# Mutating a nanobody against a helical protein from Pseudanabaena

The target was a Rho termination factor-like N-terminal domain-containing protein from Pseudanabaena sp. PCC 7367.

Target sequence: MAEIKHYREFLLNQEREVFLAGMRGQIPLEQAMHQLAETKSALASLRDRLVMLNIRQLKQLAVGSGIRYYSRLRKAELIEALAG

Starting nanobody: QVQLVESGGGLVQAGGSLRLSCAASGYTSSIDQVGWFRQAPGKEREGVAAMDLEKGLTLYADSVKGRFTISRDKGKNTVYLQMDSLKPEDTATYYCAAIAIYRGGRIYKQWGQGTQVTVSS

This is the structural model for those sequences.
């Protein structure tokens, strides 16, 4: 539960850092593109894990992630909020 | 399953402009990023410009910032490189490349055949 939130935050930060490094010329552009793709692939895999959960499990994760009004959300909306 | 076709290369005088096109076909829905690369004889291939198609974010090599612009046609699977204020140092074969991300996270890179840009002094 907390692990998913922490991992997602890590990946989003990694995505931002790679983009900034590419913008600043600190890494070659081809390397920046590859690292961005790897990060996005990891985020997509996180989404695939969430799809495997039922609505009850997703609502429990939403509580732990601080998502408000989660009881009104359908499964797809919960996954979007969690994967984000 | 993605095919890329470049066009728009040619011979131009220094200070001139060219617009390159990269038309994508096939399974284009999985394309995450498109980039332009160039290679001059005796040199290593270098990235020139890239675009994240989902967010529209762009990256440029320092050598082309302010002169080159990557853009896309939202209605078509076409990405452009507008090249202004061209210099003899920009002479190279220009390639587009697409990075696709499939379900399950597999990454695939596809290259075009390249188009020649020659800038005379």

The site was a helical surface of the target between Glu15 and Asp48. Its nonpolar residues included Phe19, Met23, Leu29, Met33, Leu36 and Ala37, and its polar ones Glu15, Glu30, His34, Lys40, Ser41 and Ser45. Numbering runs sequentially along each chain, with no antibody scheme.

The structures are models, and every statement about binding is a prediction drawn from them, not a measurement. Each trial mutated the incumbent, the best nanobody up to that point.

## Trial 1: Asp52Trp/Lys109Glu

Asp52 in CDR2 formed a salt bridge with the target's Lys40 but lay near the like-charged Glu15, while Lys109 in CDR3 paired with the target's Glu30. The modelled interaction got stronger, and both mutations were kept. Trp52 packed against the target's Met33 and Leu36, and the binder's Glu54 picked up Lys40. Glu109 packed on and hydrogen-bonded to the target's His34, despite the nearby Glu30. These new contacts may have outweighed the lost ion pairs.

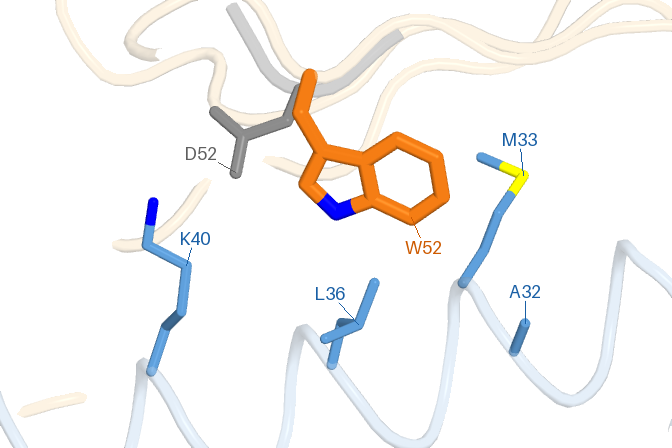
Asp52Trp near the target's Ala32, Met33, Leu36 and Lys40, with the old side chain gray, the new one orange and target residues blue. Only one of the repeated predictions is pictured each time, with dashes for its possible hydrogen bonds; some don't hold up in repeat predictions, and the text doesn't count them.

## Trial 2: Ala50Val/Glu54Thr

In CDR2, Ala50 rested on the target's Leu29 and Met33, and Glu54 held the salt bridge to Lys40. The variant was predicted to bind more tightly and became the incumbent. Val50 kept the same partners, whereas Thr54 only grazed Lys40. Fuller packing by valine was a plausible cause, though the mutations were not tested separately.

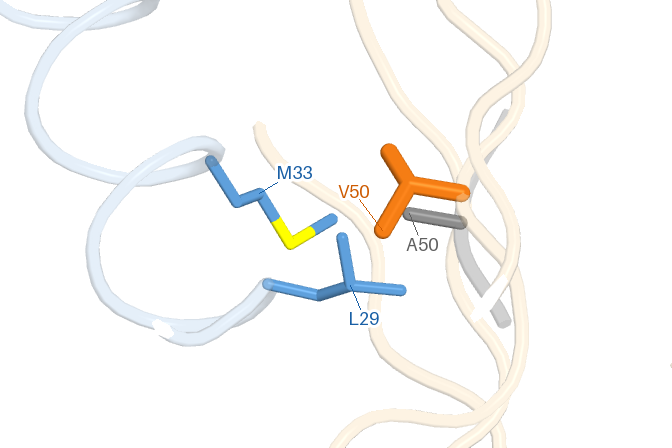
Ala50Val beside the target's Leu29 and Met33.

## Trial 3: Val50Ala/Trp52Asp

Both mutations restored starting residues. Val50 had touched the target's Leu29 and Met33, and Trp52 now lay against Glu15, Phe19 and Leu36. This pair came out behind in the prediction. Asp52 regained Lys40, along with its unfavorable neighbor Glu15, and Ala50 kept valine's partners with less bulk. Reduced nonpolar packing at either position could have been responsible.

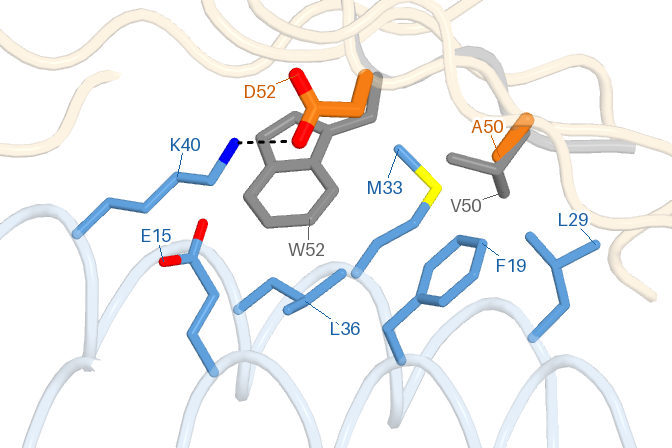
Val50Ala/Trp52Asp with the target's Glu15, Phe19, Leu29, Met33, Leu36 and Lys40.

## Trial 4: Leu59Glu/Ile99Glu

Leu59 in CDR2 sat among the target's Phe19, Gly22, Met23 and Leu29, and Ile99 in CDR3 covered Met33 and Ala37. The modelled interaction became far weaker, and no reliable pose emerged. Burying carboxylates against these nonpolar surfaces would probably cost hydration with little in return.

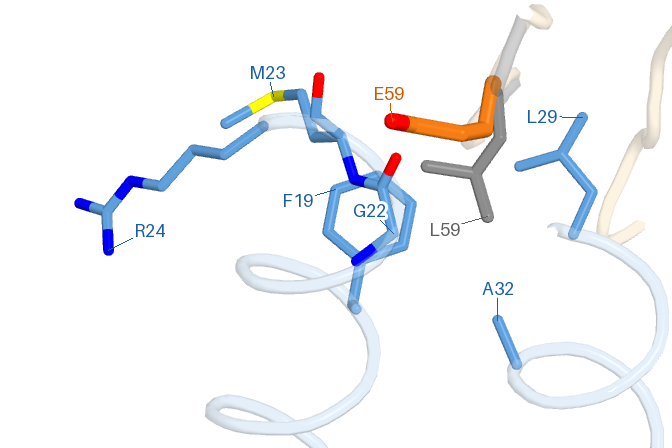
Leu59Glu laid onto the earlier pose, near the target's Phe19, Gly22, Met23, Arg24, Leu29 and Ala32.

## Trial 5: Trp52His/Leu59Asp

Trp52 and Leu59 both leaned on the target's Phe19, with Trp52 also reaching Leu36 and Leu59 reaching Met23 and Leu29. Replacing them was predicted to diminish binding sharply. The complex could not be placed with confidence. An acid at position 59 was again a suspect, although the smaller, more polar His52 may have contributed.

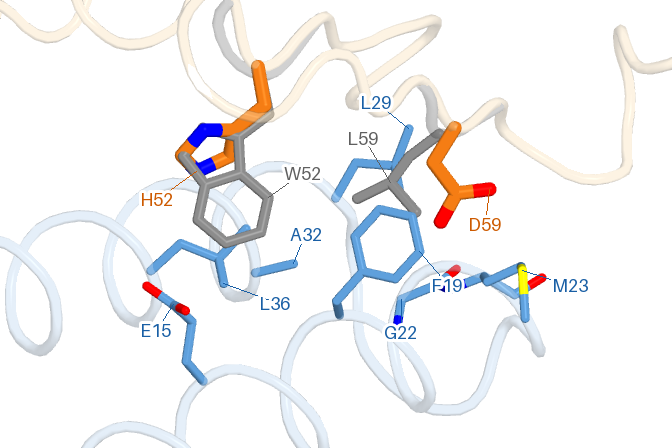
Trp52His/Leu59Asp laid onto the earlier pose, around the target's Glu15, Phe19, Met23, Leu29 and Leu36.

## Trial 6: Trp52Phe/Leu59Asn

The same two residues flanking the target's Phe19 were exchanged for a smaller aromatic and a neutral amide. The variant was predicted to bind more weakly. Phe52 still packed on Phe19 and Leu36, but the binder's Lys55 lost its salt bridge to Glu15. Asn59 hydrogen-bonded to the Phe19 backbone and touched Met23, yet gave up Gly22 and Leu29. That polar bond apparently did not repay the losses.

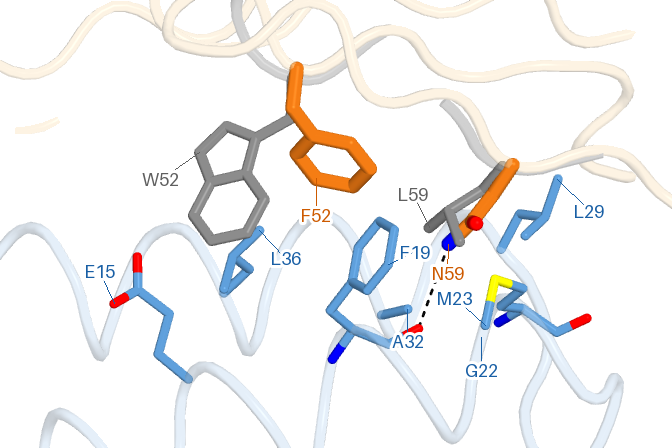
Trp52Phe/Leu59Asn around the target's Glu15, Phe19, Met23, Leu29 and Leu36.

## Trial 7: Gly104Thr/Gly105Tyr

These CDR3 glycines made backbone hydrogen bonds, Gly104 to the target's Ser45 and Gly105 to Ser41. With side chains added, the design fell far behind in the prediction. Tyr105 preserved the Ser41 bond, but Thr104 lost Ser45 and only brushed Ser41 and Ala44. The loop may have needed glycine's small size or backbone freedom to lie against the helix.

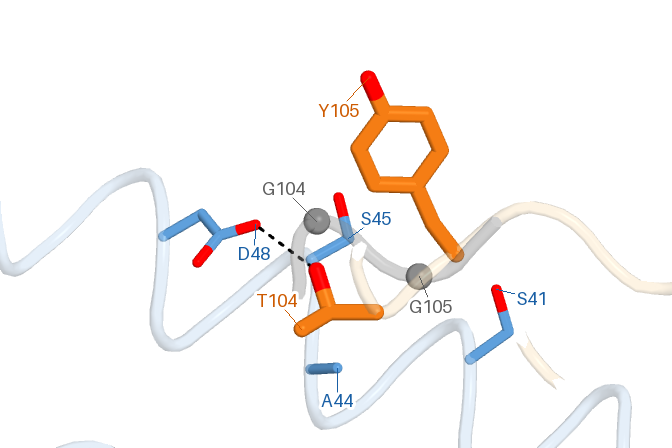
Gly104Thr/Gly105Tyr beside the target's Ser41, Ala44, Ser45 and Asp48.

## Trial 8: Ile101Trp/Gly105Leu

Ile101 in CDR3 packed against the target's Ala37 and Lys40, and Gly105 bonded to Ser41 through its backbone. Predicted binding was much weaker, with no trustworthy pose. Both replacements added bulk close to the helix, so crowding was a reasonable guess.

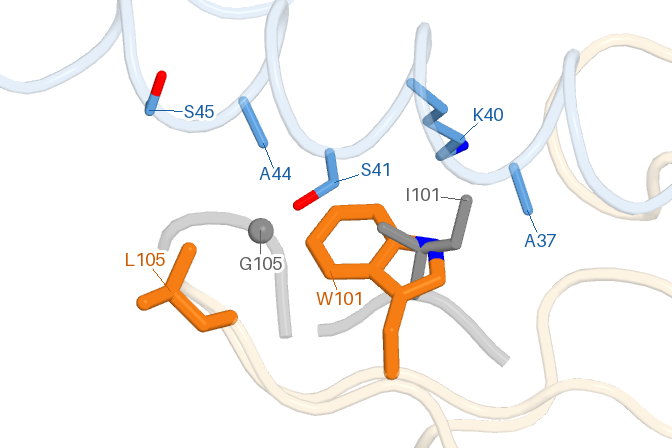
Ile101Trp/Gly105Leu with the target's Ala37, Lys40, Ser41, Ala44 and Ser45.

## Trial 9: Asp32His/Val50Ala

Asp32 in CDR1 made only glancing contact with the target's Lys40, while Val50 packed on Leu29 and Met33. The modelled interaction weakened. His32 found no stable partner, and Ala50 kept valine's neighbors. Elsewhere, the binder's Gln33 shifted its packing from the target's Met33 to Ala37, and the binder's Lys55 approached the like-charged Lys40. As in trial 3, the setback accompanied alanine at 50, suggesting that valine filled this spot better.

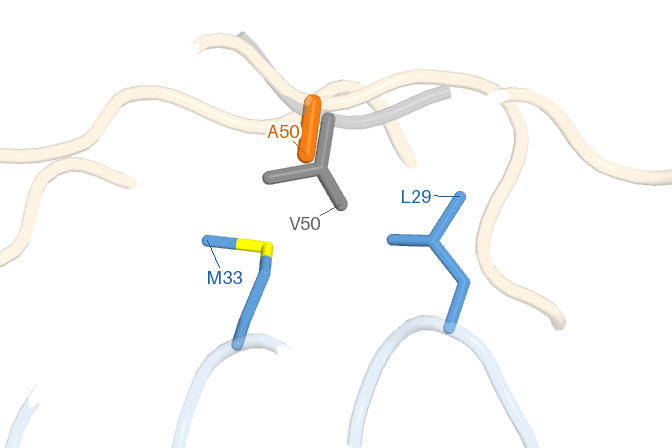
Val50Ala against the target's Leu29 and Met33.

## Trial 10: Thr58Phe/Tyr102Phe

Thr58 in CDR2 skimmed the target's Phe19, and Tyr102 in CDR3 skimmed Ala44. Predicted binding was essentially unchanged, so the incumbent stayed. Both phenylalanines remained just as peripheral, presumably too far out for their hydrophobicity to matter.

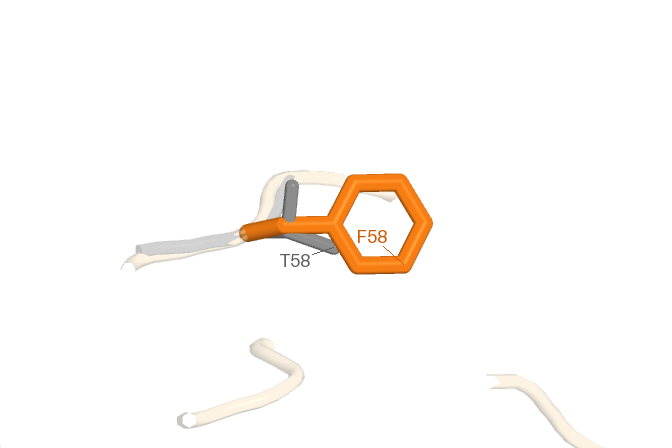
Thr58Phe, with no target residue near enough to be drawn.

## Trial 11: Thr54Gly/Glu109Arg

Thr54 lay at the edge of the target's Lys40, and Glu109 engaged His34 while sitting near Glu30. The mutations were predicted to diminish binding. Arg109 formed a salt bridge with Glu30 but abandoned His34, and Gly54 made no lasting contact. Together with trial 1, this hinted that His34 was the more useful partner, though glycine could also have loosened CDR2.

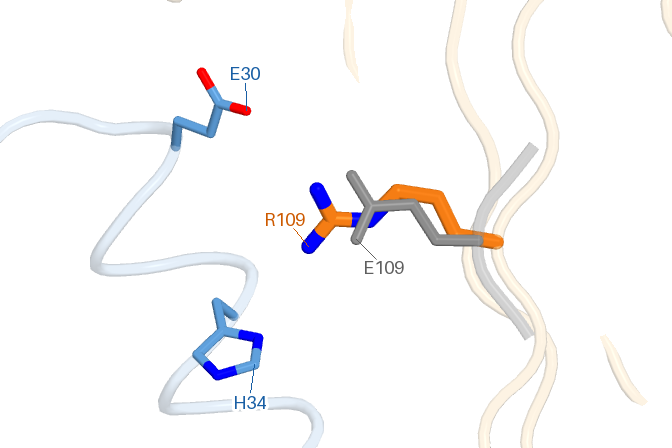
Glu109Arg near the target's Glu30 and His34.

## Trial 12: Leu57Lys/Ile99Val

Leu57 in CDR2 rested on the target's Phe19, and Ile99 on Met33 and Ala37. The variant came out about level in the prediction and was not adopted. Lys57 still packed on Phe19, probably through its aliphatic stem. Val99 held Met33 without reaching Ala37, so a modest nonpolar trim seemed tolerable.

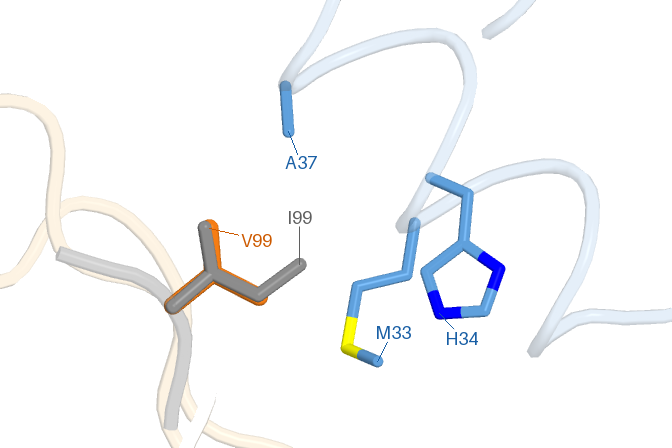
Ile99Val with the target's Met33, His34 and Ala37.

## Trial 13: Gln33Leu/Trp52Asp

The binder's Gln33, in CDR1, packed on the target's Met33 and hydrogen-bonded to its backbone. Trp52 covered Glu15, Phe19 and Leu36. This combination was predicted to boost binding and became the incumbent.

Leu33 gave up the hydrogen bond but spread across the target's Met33, Leu36, Ala37 and Lys40. Asp52 recovered its Lys40 salt bridge, and the binder's Arg103 gained one with Asp48. Since Trp52Asp had been part of a setback in trial 3, leucine was the likelier driver, perhaps by taking over Leu36 from tryptophan.

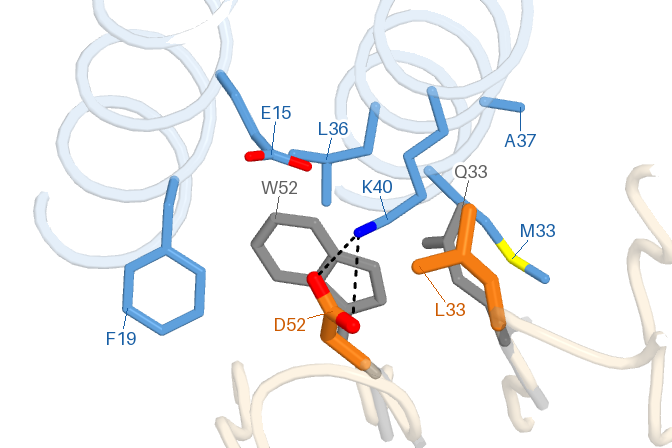
Gln33Leu/Trp52Asp with the target's Glu15, Phe19, Met33, Leu36, Ala37 and Lys40.

## Trial 14: Asp52Asn/Leu57Val

Asp52 paired with the target's Lys40 near Glu15, and Leu57 touched Phe19. The variant was predicted to bind far more weakly and had no dependable pose. Losing the salt bridge may have mattered, but uncharged Trp52 had served earlier, and the contacts did not explain so large a drop.

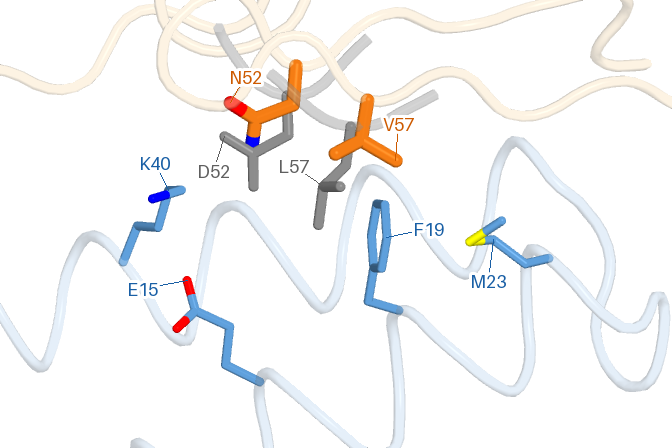
Asp52Asn/Leu57Val near the target's Glu15, Phe19, Met23 and Lys40.

## Trial 15: Leu33Trp/Arg103Lys

Leu33 spanned the target's Met33, Leu36, Ala37 and Lys40, while Arg103 in CDR3 reached Asp48. The modelled interaction got much weaker. Trp33 no longer packed on Lys40, Lys103 had no steady partner, and the binder's Val50 came off Leu29. The large indole may have pried the interface out of position, which a new salt bridge from the binder's Asp32 to Lys40 did not offset.

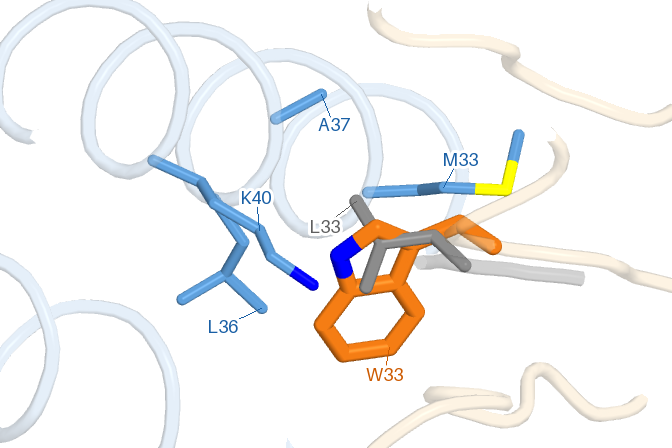
Leu33Trp against the target's Met33, Leu36, Ala37 and Lys40.

## Trial 16: Leu59Gly/Arg103Asp

Leu59 filled the space by the target's Phe19, Gly22, Met23 and Leu29, and Arg103 paired with Asp48. The design came out behind in the prediction. Gly59 scarcely reached the nonpolar patch, and Asp103 made only marginal contact with Asp48. Both the vacated space and the lost ion pair were plausible costs.

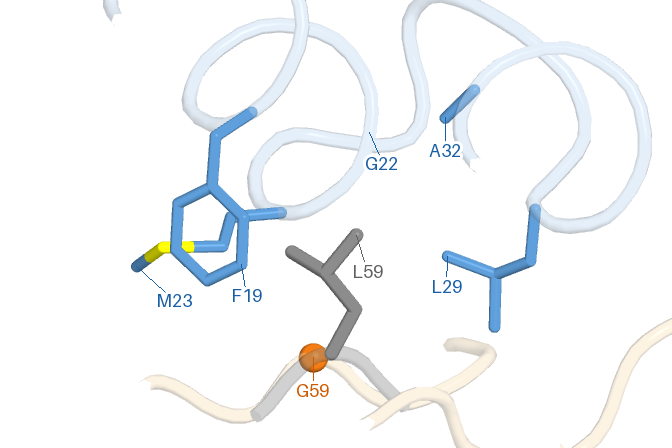
Leu59Gly with the target's Phe19, Gly22, Met23, Leu29 and Ala32.

## Trial 17: Leu33Ile/Thr54Asp

Leu33 lay along the target's helix from Met33 to Lys40, and Thr54 now hydrogen-bonded to Lys40. Predicted binding held about steady, leaving the incumbent in place. Ile33 kept leucine's partners, consistent with its similar size. Asp54 formed a salt bridge with Lys40 while the binder's Arg103 lost Asp48, changes that may have cancelled.

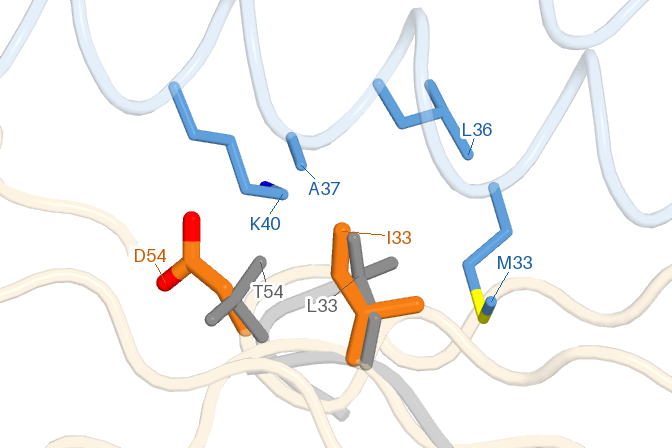
Leu33Ile/Thr54Asp with the target's Met33, Leu36, Ala37 and Lys40.

## Trial 18: Asp32His/Leu57Gly

Asp32 packed on the target's Lys40, and Leu57 on Phe19. The modelled interaction hardly changed, and neither mutation was kept. His32 retained Lys40, whereas Gly57 nearly lost Phe19 and the binder's Trp111 left Glu30. Both positions therefore looked permissive, which also pointed toward Val50Ala as the liability in trial 9.

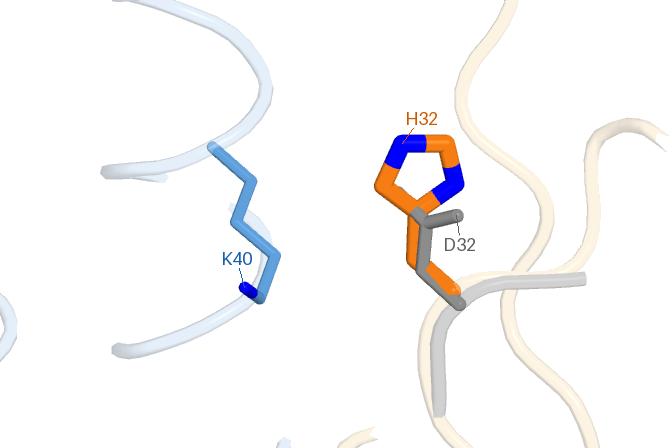
Asp32His beside the target's Lys40.

## The final design

The best design came from trial 13 and carried Gln33Leu/Ala50Val/Glu54Thr/Lys109Glu, with position 52 back at aspartate. It was predicted to bind far more tightly than the start, with moderate confidence in the modelled interface.

Final nanobody: QVQLVESGGGLVQAGGSLRLSCAASGYTSSIDLVGWFRQAPGKEREGVAVMDLTKGLTLYADSVKGRFTISRDKGKNTVYLQMDSLKPEDTATYYCAAIAIYRGGRIYEQWGQGTQVTVSS

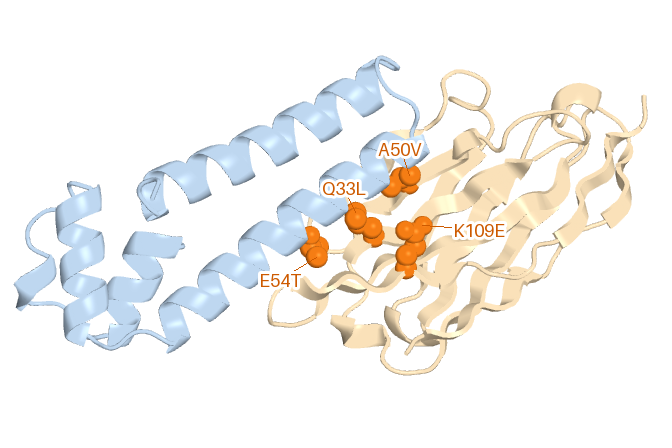
The final complex, with the target pale blue, the binder pale orange and side chains that differ from the start as orange spheres.

## What this target wants

The predictions favored medium-sized aliphatic side chains over the target's nonpolar face. These were leucine or isoleucine at binder position 33 against Met33, Leu36 and Ala37, valine at 50 against Leu29 and Met33, leucine at 59 against Phe19 and Met23, and isoleucine or valine at 99 against Met33.

Around that core, the preferred model paired the binder's Asp52 and Thr54 with the target's Lys40, Lys55 with Glu15, Arg103 with Asp48, and Glu109 with His34. In CDR3 it kept Ile101 and the glycines at 104 and 105 beside the helix. Binder positions 32, 57, 58 and 102 offered some latitude, although valine at 57 accompanied a steep predicted loss.

The predictions argued against acids at 59 or 99, asparagine or glycine at 59, tryptophan at 33 or 101, and added bulk at 104 and 105. Because mutations came in pairs, these assignments remain inferences. Overall, well-fitted nonpolar packing appeared a better guide than adding salt bridges.